# Designing a minibinder for a Burkholderia Fis family transcriptional regulator

Target sequence: MSASAVRKLSLENHLMLAVLKSGQGNKDAMVSLLRVLYMTWFLSERTEPVTDVATLLDVESSLETSIEAAALGLGWQLPDEIMSAIEQVLHGFDRLISYAPKYRYQEAWDRLCRFVASEKQSPLPGSQLGKV

Starting binder: NMEEFAKGMSLSEMEKRIIEWKKSGKFPEAVELFKIYFKRSAEDDDDDDEFVSESFAEFDPLLDAIFNR

Predicted starting complex, target first:
């Protein structure tokens, strides 16, 4: 991806994380983090992984817990314990898009759209979302 | 008015200000300036920037659907 596209995406993702960390988060900030999480997975499947699956699963679980709490009116909160893992995901994404040609980003984006249209709760292998 | 504040600012100047406001906890201001930055960066002759901007407009409502399931 071009330097301009990389800077724009990175700036948004790191800003939205800071917004959530401050306790001033909202739905849009959380949507941005979910997008980064799943795009990191889809971009990694066709290249060398920059963030392991266990880290992605931990972040997913923490984001889902935060979403459930917000649905109950408890605000948008991320545990301090997950911040290092979320930052690893954001830095991994920055690296992946820096080396990814546009067509690879487009393919990953299409896979994300197909996941959204599916009945699946998660595209991640070993995800516990949707299990009792 | 953030649009008037940003009038005549380069992309580099806007980026620096967004980062500065993020670090000082001025999140509403940083987010408003980022929206202007995002729009202006997409107006360049850069196919990757244009695709990213179009993808966000098309896809963010779909992510909201996951969010509400």
């Amino acid at each position: 991806m071009s330097a301009s596209a990389v800077r724009k995406l990175s700036l948004e993702n790191h800003l939205m994380l800071a917004v959530l960390k401050s306790g001033q988060g909202n739905k849009d900030a959380m949507v941005s983090l979910l997008r980064v999480l799943y795009m990191t997975w889809f971009l990694s499947e066709r290249t060398e992984p920059v963030t392991d699956v266990a880290t992605l699963l931990d972040v997913e679980s923490s984001l889902e817990t935060s979403i459930e709490a917000a649905a109950l009116g408890l605000g948008w909160q991320l545990p301090d314990e997950i911040m290092s893992a979320i930052e690893q995901v954001l830095h991994g994404f920055d690296r992946l898009i820096s080396y990814a040609p546009k067509y690879r980003y487009q393919e990953a984006w299409d896979r994300l759209c197909r996941f959204v249209a599916s009945e699946k709760q998660s595209p991640l292998p070993g995800s516990q979302l949707g299990k009792v | 008015n953030m649009e008037e504040f940003a009038k005549g600012m380069s992309l580099s100047e806007m980026e620096k200000r967004i980062i500065e406001w993020k670090k000082s906890g001025k999140f509403p201001e940083a987010v408003e300036l980022f929206k202007i930055y995002f729009k202006r960066s997409a107006e360049d002759d850069d196919d990757d920037d244009e695709f990213v901007s179009e993808s966000f407009a098309e896809f963010d409502p779909l992510l909201d659907a996951i969010f509400n399931r």

All structures and binding effects here are computed predictions that only experiments could confirm.

## Helix 4 and the surface around target W109

Problem: What do F51R and S55F, both in binder helix 4, do to the starting design?

Solution: The variant ranks far lower. Binder F51 rests against target K102, Y105 and Q106, whereas arginine only grazes target W109. The new F55 reaches target R35, but binder F56 loses its hold there. The added ring apparently cannot make up for these losses, and the start remains the incumbent, the best design so far.

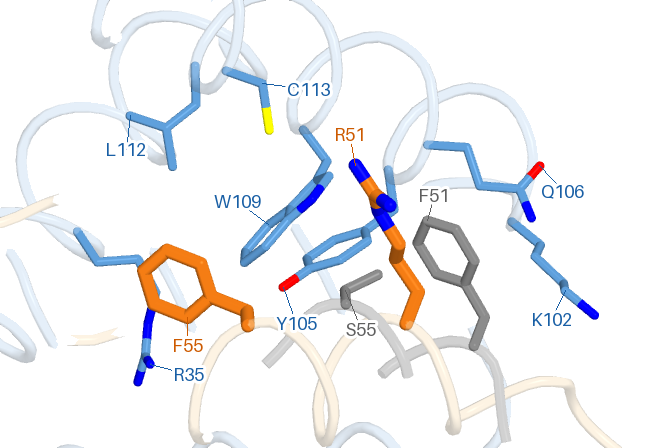
F51R and S55F near target R35, K102, Y105, Q106 and W109, with old side chains gray, new ones orange and target residues blue. In every panel, a dashed line is a polar contact in that particular model; a bond that most other predictions lack is treated as absent in the text.

Problem: How do F59N and F67Y fare, farther along that helix?

Solution: The predicted effect is negative. Small, polar asparagine gives up the packing of binder F59 against target W109 and L112. Binder F67 lies among target K27, M30, L34, I67 and W76, but tyrosine keeps only K27, perhaps because its hydroxyl suits this greasy patch poorly.

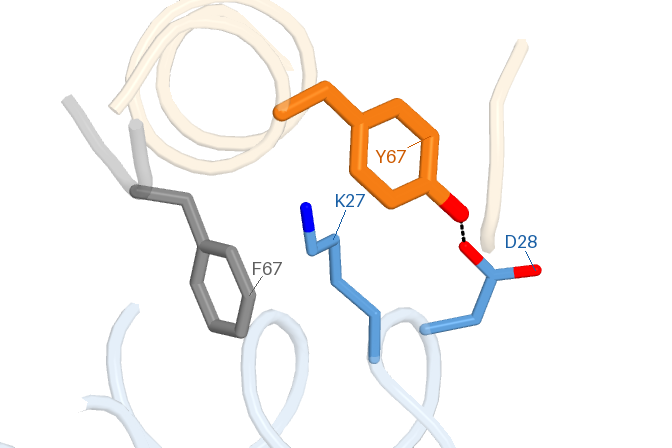
F67Y beside target K27 and D28, with the old binder overlaid on the new pose.

Problem: What happens with D48Q and F59T, also in helix 4?

Solution: This pair scores far below the incumbent. Binder D48 touches target M1, S2 and K102 and hydrogen-bonds to the S2 backbone. Neither glutamine there nor threonine at 59 holds a lasting contact, so the helix loses two separate footholds.

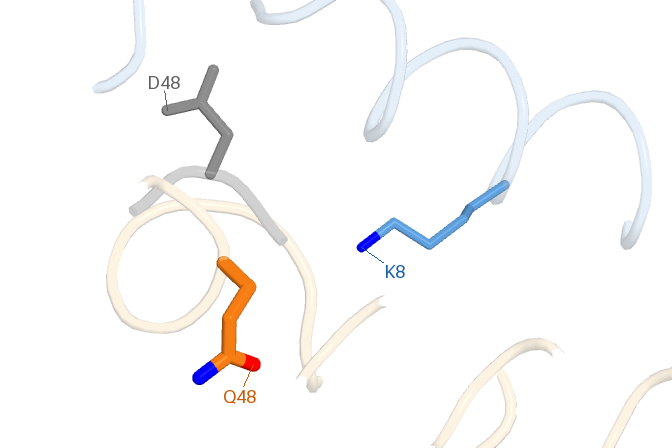
D48Q with target K8, the old binder superimposed on the new pose.

Problem: Where does A42V in helix 3, combined with F59L, rank?

Solution: It ranks lower. Valine loses alanine's faint contact with target K8, and binder V52 and S53 also let go of that lysine. Leucine still meets target W109 and L112 and adds R35, so the cost could lie around K8 or in exchanging a flat ring for a branched chain.

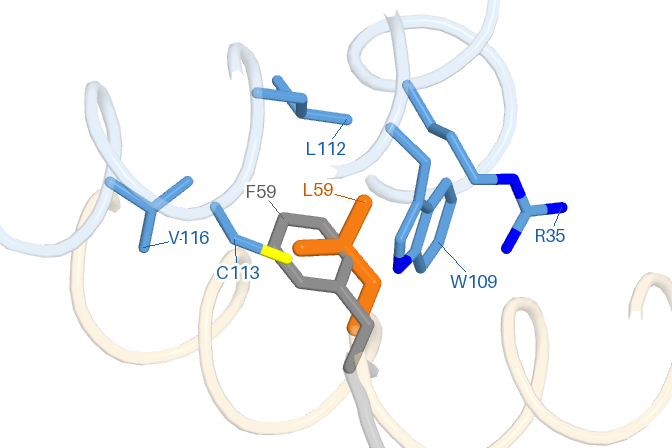
F59L among target R35, W109, L112, C113 and V116.

## Around target L11, E12 and F115

Problem: What follows from I18L in helix 2 and F56N in helix 4?

Solution: They are expected to reduce affinity sharply. In the incumbent, I18 contacts target L11, and F56 lies against target L9, E12 and R35. The variant cannot be placed reliably, so its contacts offer no explanation, though losing the large ring is a plausible cause.

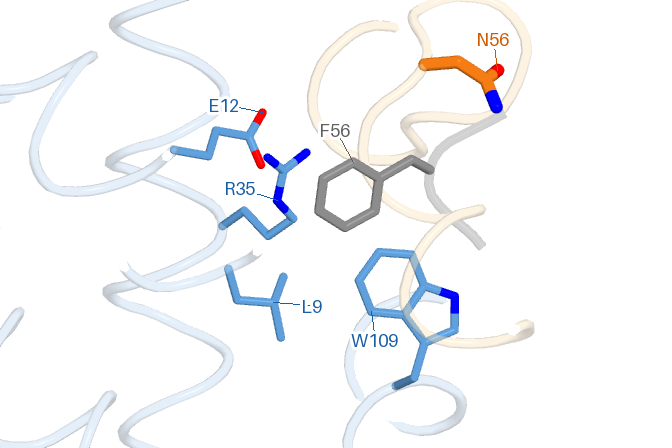
F56N near target L9, E12, R35 and W109, with the variant placed on the earlier design's pose.

Problem: How does F56Y perform alongside R69K at the binder's tail?

Solution: The ranking is about unchanged. Tyrosine preserves the ring's contacts, adds target W109 and hydrogen-bonds to target E12 and R35. At the tail, arginine's bonds to the target backbone at K120 and Q121 give way to lysine's at V116, S118 and K120. Extra hydrogen bonds need not bring a net gain, and the incumbent stays.

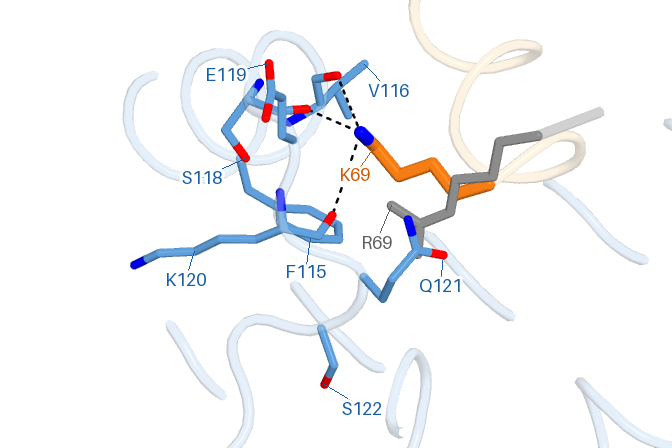
R69K beside target F115, V116 and S118 through S122.

Problem: What is the effect of F34Y and A42F in helix 3?

Solution: The predicted effect is strongly negative. Binder F34 sits against target L11, E12 and L15, while A42 just brushes target K8. A buried hydroxyl or an oversized ring might disturb the fit, but the variant's placement is too uncertain to tell.

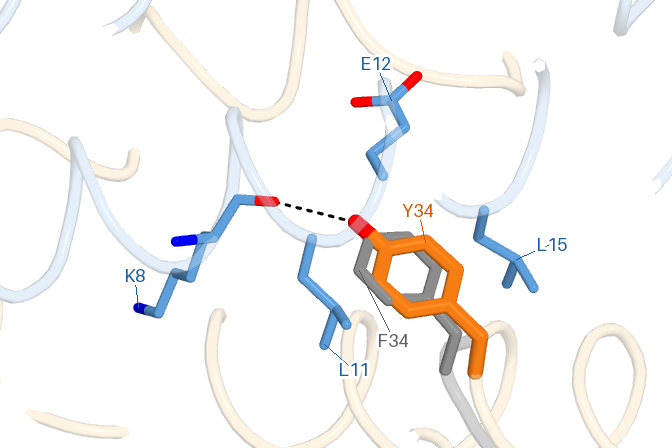
F34Y with target K8, L11, E12 and L15.

## The two ends of helix 4

Problem: How do the loop substitution G25S and helix 4's F51W compare with the incumbent?

Solution: They score about level with it and are not kept. Tryptophan retains the packing against target K102, Y105 and Q106 and reaches M1, suggesting that another aromatic ring can serve here. Serine loses only a glancing contact with target Q24.

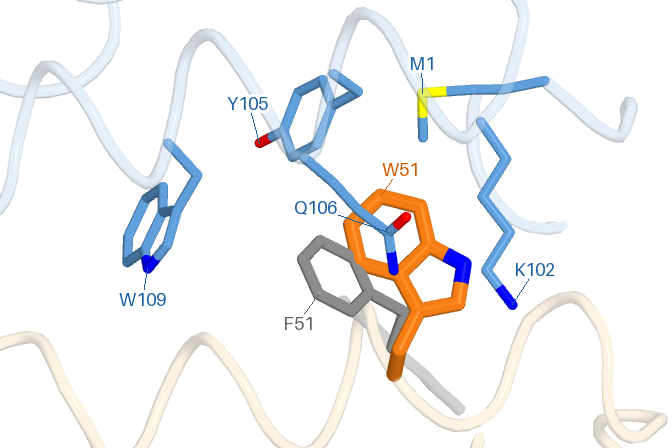
F51W among target M1, K102, Y105, Q106 and W109.

Problem: What about S41T in helix 3 with F51Q?

Solution: This variant ranks far lower. Threonine settles against target K8, which serine hardly reached, but glutamine makes none of the ring's contacts, and binder V52 and S53 lose target K8. The contrast with tryptophan suggests that position 51 needs a broad, flat surface.

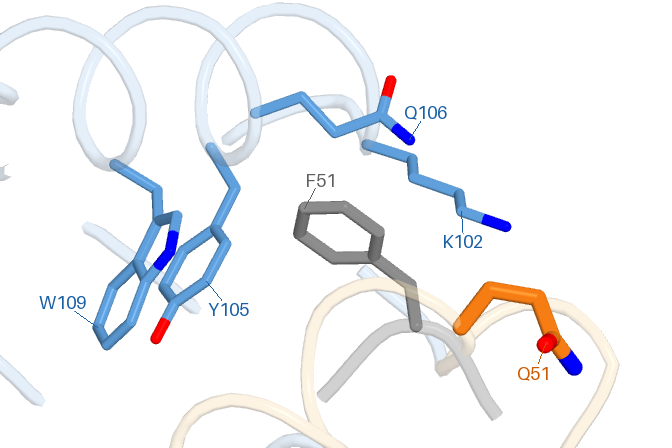
F51Q near target K102, Y105, Q106 and W109.

Problem: What do L62F and F67I do toward the far end of helix 4?

Solution: They are expected to enhance affinity, and both enter the new incumbent. Phenylalanine at 62 keeps leucine's contact with target V116 and extends to C113. Isoleucine at binder position 67 retains target K27, M30 and I67, trading L34 and W76 for V31. Both sites stay hydrophobic, so a better fit in shape is plausible, though neither substitution can be credited alone.

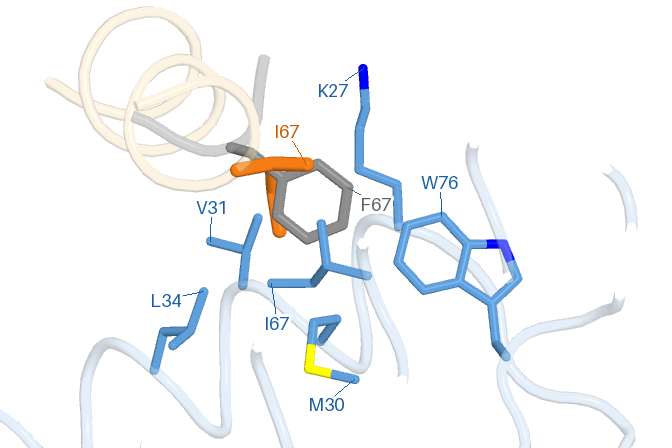
Binder F67I among target K27, M30, V31, L34, I67 and W76.

## The middle of helix 4 and its neighbors

Problem: How does this incumbent respond to F51S and F59R?

Solution: The variant scores below it. Serine keeps only target Q106 from the ring's patch. Arginine at 59 still touches target W109 and forms a salt bridge with E12, but it loses target C113 and approaches the positive R35. Repulsion and lost packing probably outweigh the bridge.

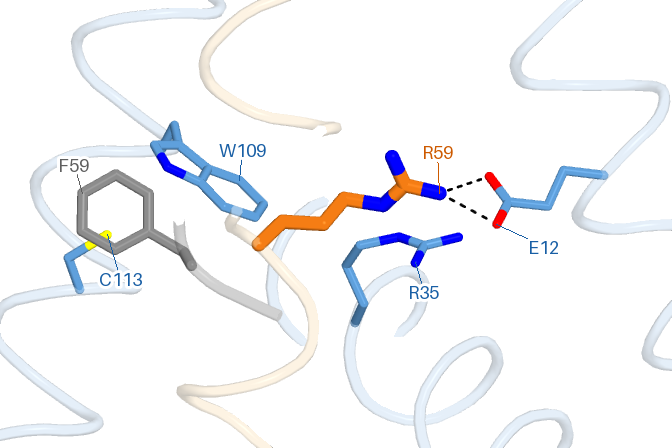
F59R with target E12, R35, W109 and C113.

Problem: What if F59R comes with L63K?

Solution: The predicted effect is large and negative. Here arginine finds no stable partner to replace target W109 and C113, while lysine simply keeps leucine's contact with target V31. Binder D46 and D48 also lose contacts, which hints at a disturbance along the helix.

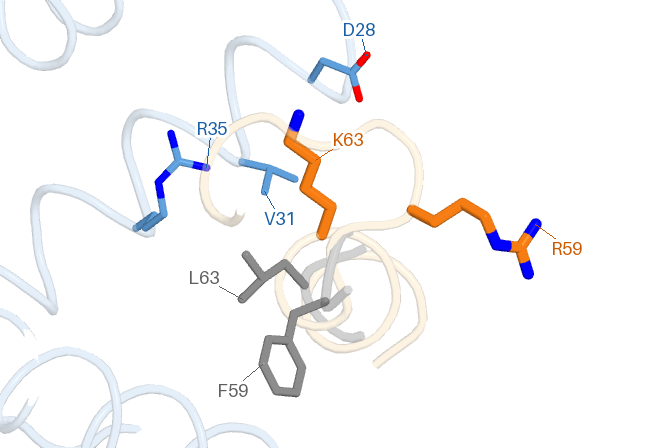
F59R and L63K near target D28, V31 and R35, with the old binder overlaid on the new pose.

Problem: And if F59R is paired with neighboring E58S?

Solution: That combination ranks lower. Serine reaches target W109, where glutamate had no consistent contact, but arginine leaves W109 and C113 for a salt bridge with target E12. Again, a charge pair seems a poor exchange for the ring.

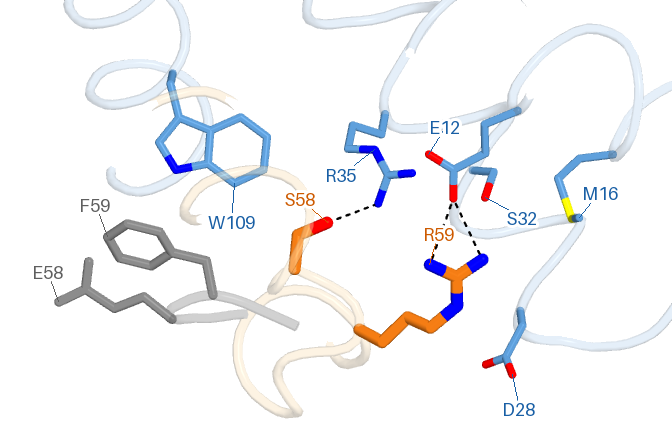
F59R and E58S near target E12, R35 and W109, with the old binder superimposed on the new pose.

## Helix 2, helix 4 and the tail

Problem: How do E15V in helix 2 and F51K in helix 4 fare?

Solution: They score far below the incumbent, in which E15 contacts target L11 and F51 spans target K102, Y105, Q106 and W109. No dependable binding arrangement emerges to explain the drop, although it fits the other variants that lack a ring at 51.

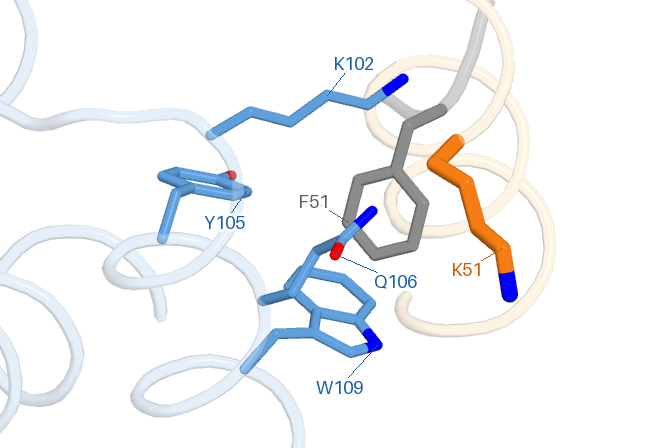
F51K with target K102, Y105, Q106 and W109.

Problem: What comes of E15P together with R69L?

Solution: The pair is expected to reduce affinity greatly. Binder R69 hydrogen-bonds to target Y38 and the Q121 backbone and forms a salt bridge with target E64, none of which a leucine side chain can do. Proline touches target R7 in place of L11 and may also strain helix 2.

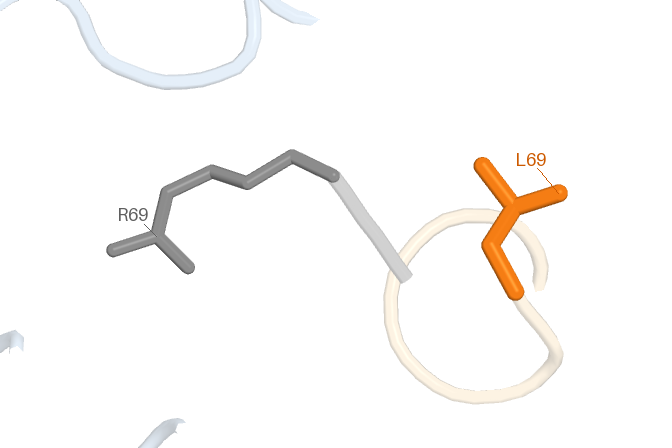
R69L with the old binder overlaid on the new pose and no target residue near enough to draw.

Problem: What happens when E58S and L63K are combined?

Solution: The variant ranks higher and becomes the incumbent. Lysine keeps the contact with target V31 and adds a salt bridge to target D28, a natural use of its long carbon chain and charged tip. Serine only skims target W109. The bridge may explain the gain, but neither substitution is tested alone. Both appeared earlier beside F59R, where this bridge was absent, so their value may depend on keeping binder F59.

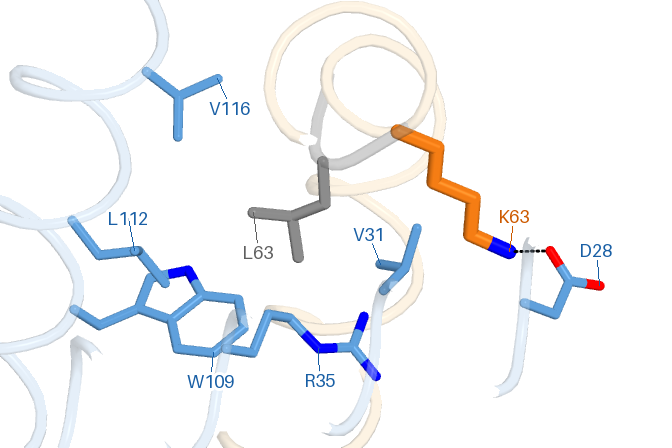
L63K with target D28, V31, R35, W109, L112 and V116.

## The whole interface

The best design carries E58S, L62F, L63K and F67I. It ranks far higher than the start, and its interface is predicted with confidence.

Final binder: NMEEFAKGMSLSEMEKRIIEWKKSGKFPEAVELFKIYFKRSAEDDDDDDEFVSESFASFDPFKDAIINR

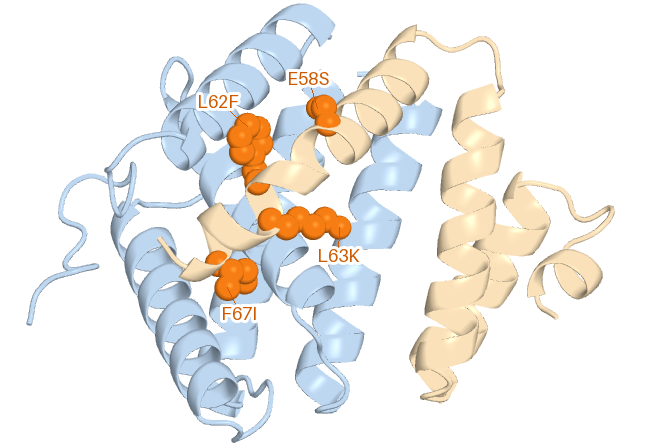
The final complex, with the target pale blue, the binder pale orange and side chains that differ from the start as orange spheres.

The predictions favor a row of aromatic side chains on binder helix 4. Position 51 takes phenylalanine or tryptophan against target K102, Y105 and Q106. Position 56 takes phenylalanine or tyrosine beside target L9, E12 and R35. Position 59 does best as phenylalanine against target W109, with even the leucine variant ranking lower. Because substitutions come in pairs, each preference is an inference.

Farther along, the favored binder has hydrophobic F62 against target C113 and V116, isoleucine at 67 against target M30 and V31, and K63 opposite target D28. Position 69 suits a long, positive hydrogen-bond donor, either arginine or lysine. Elsewhere, binder I18 and F34 cover the nonpolar surface around target L11, while binder D48 and D49 make polar contacts with target S2, S4 and K8.

The predictions argue against replacing the rings at binder positions 51, 56 and 59 with polar or charged chains, even to gain a salt bridge. They also suggest caution with tyrosine at 34 or 67, added bulk at 42, valine or proline at 15, and leucine at 69. New charge pairs look most promising where the hydrophobic packing stays intact.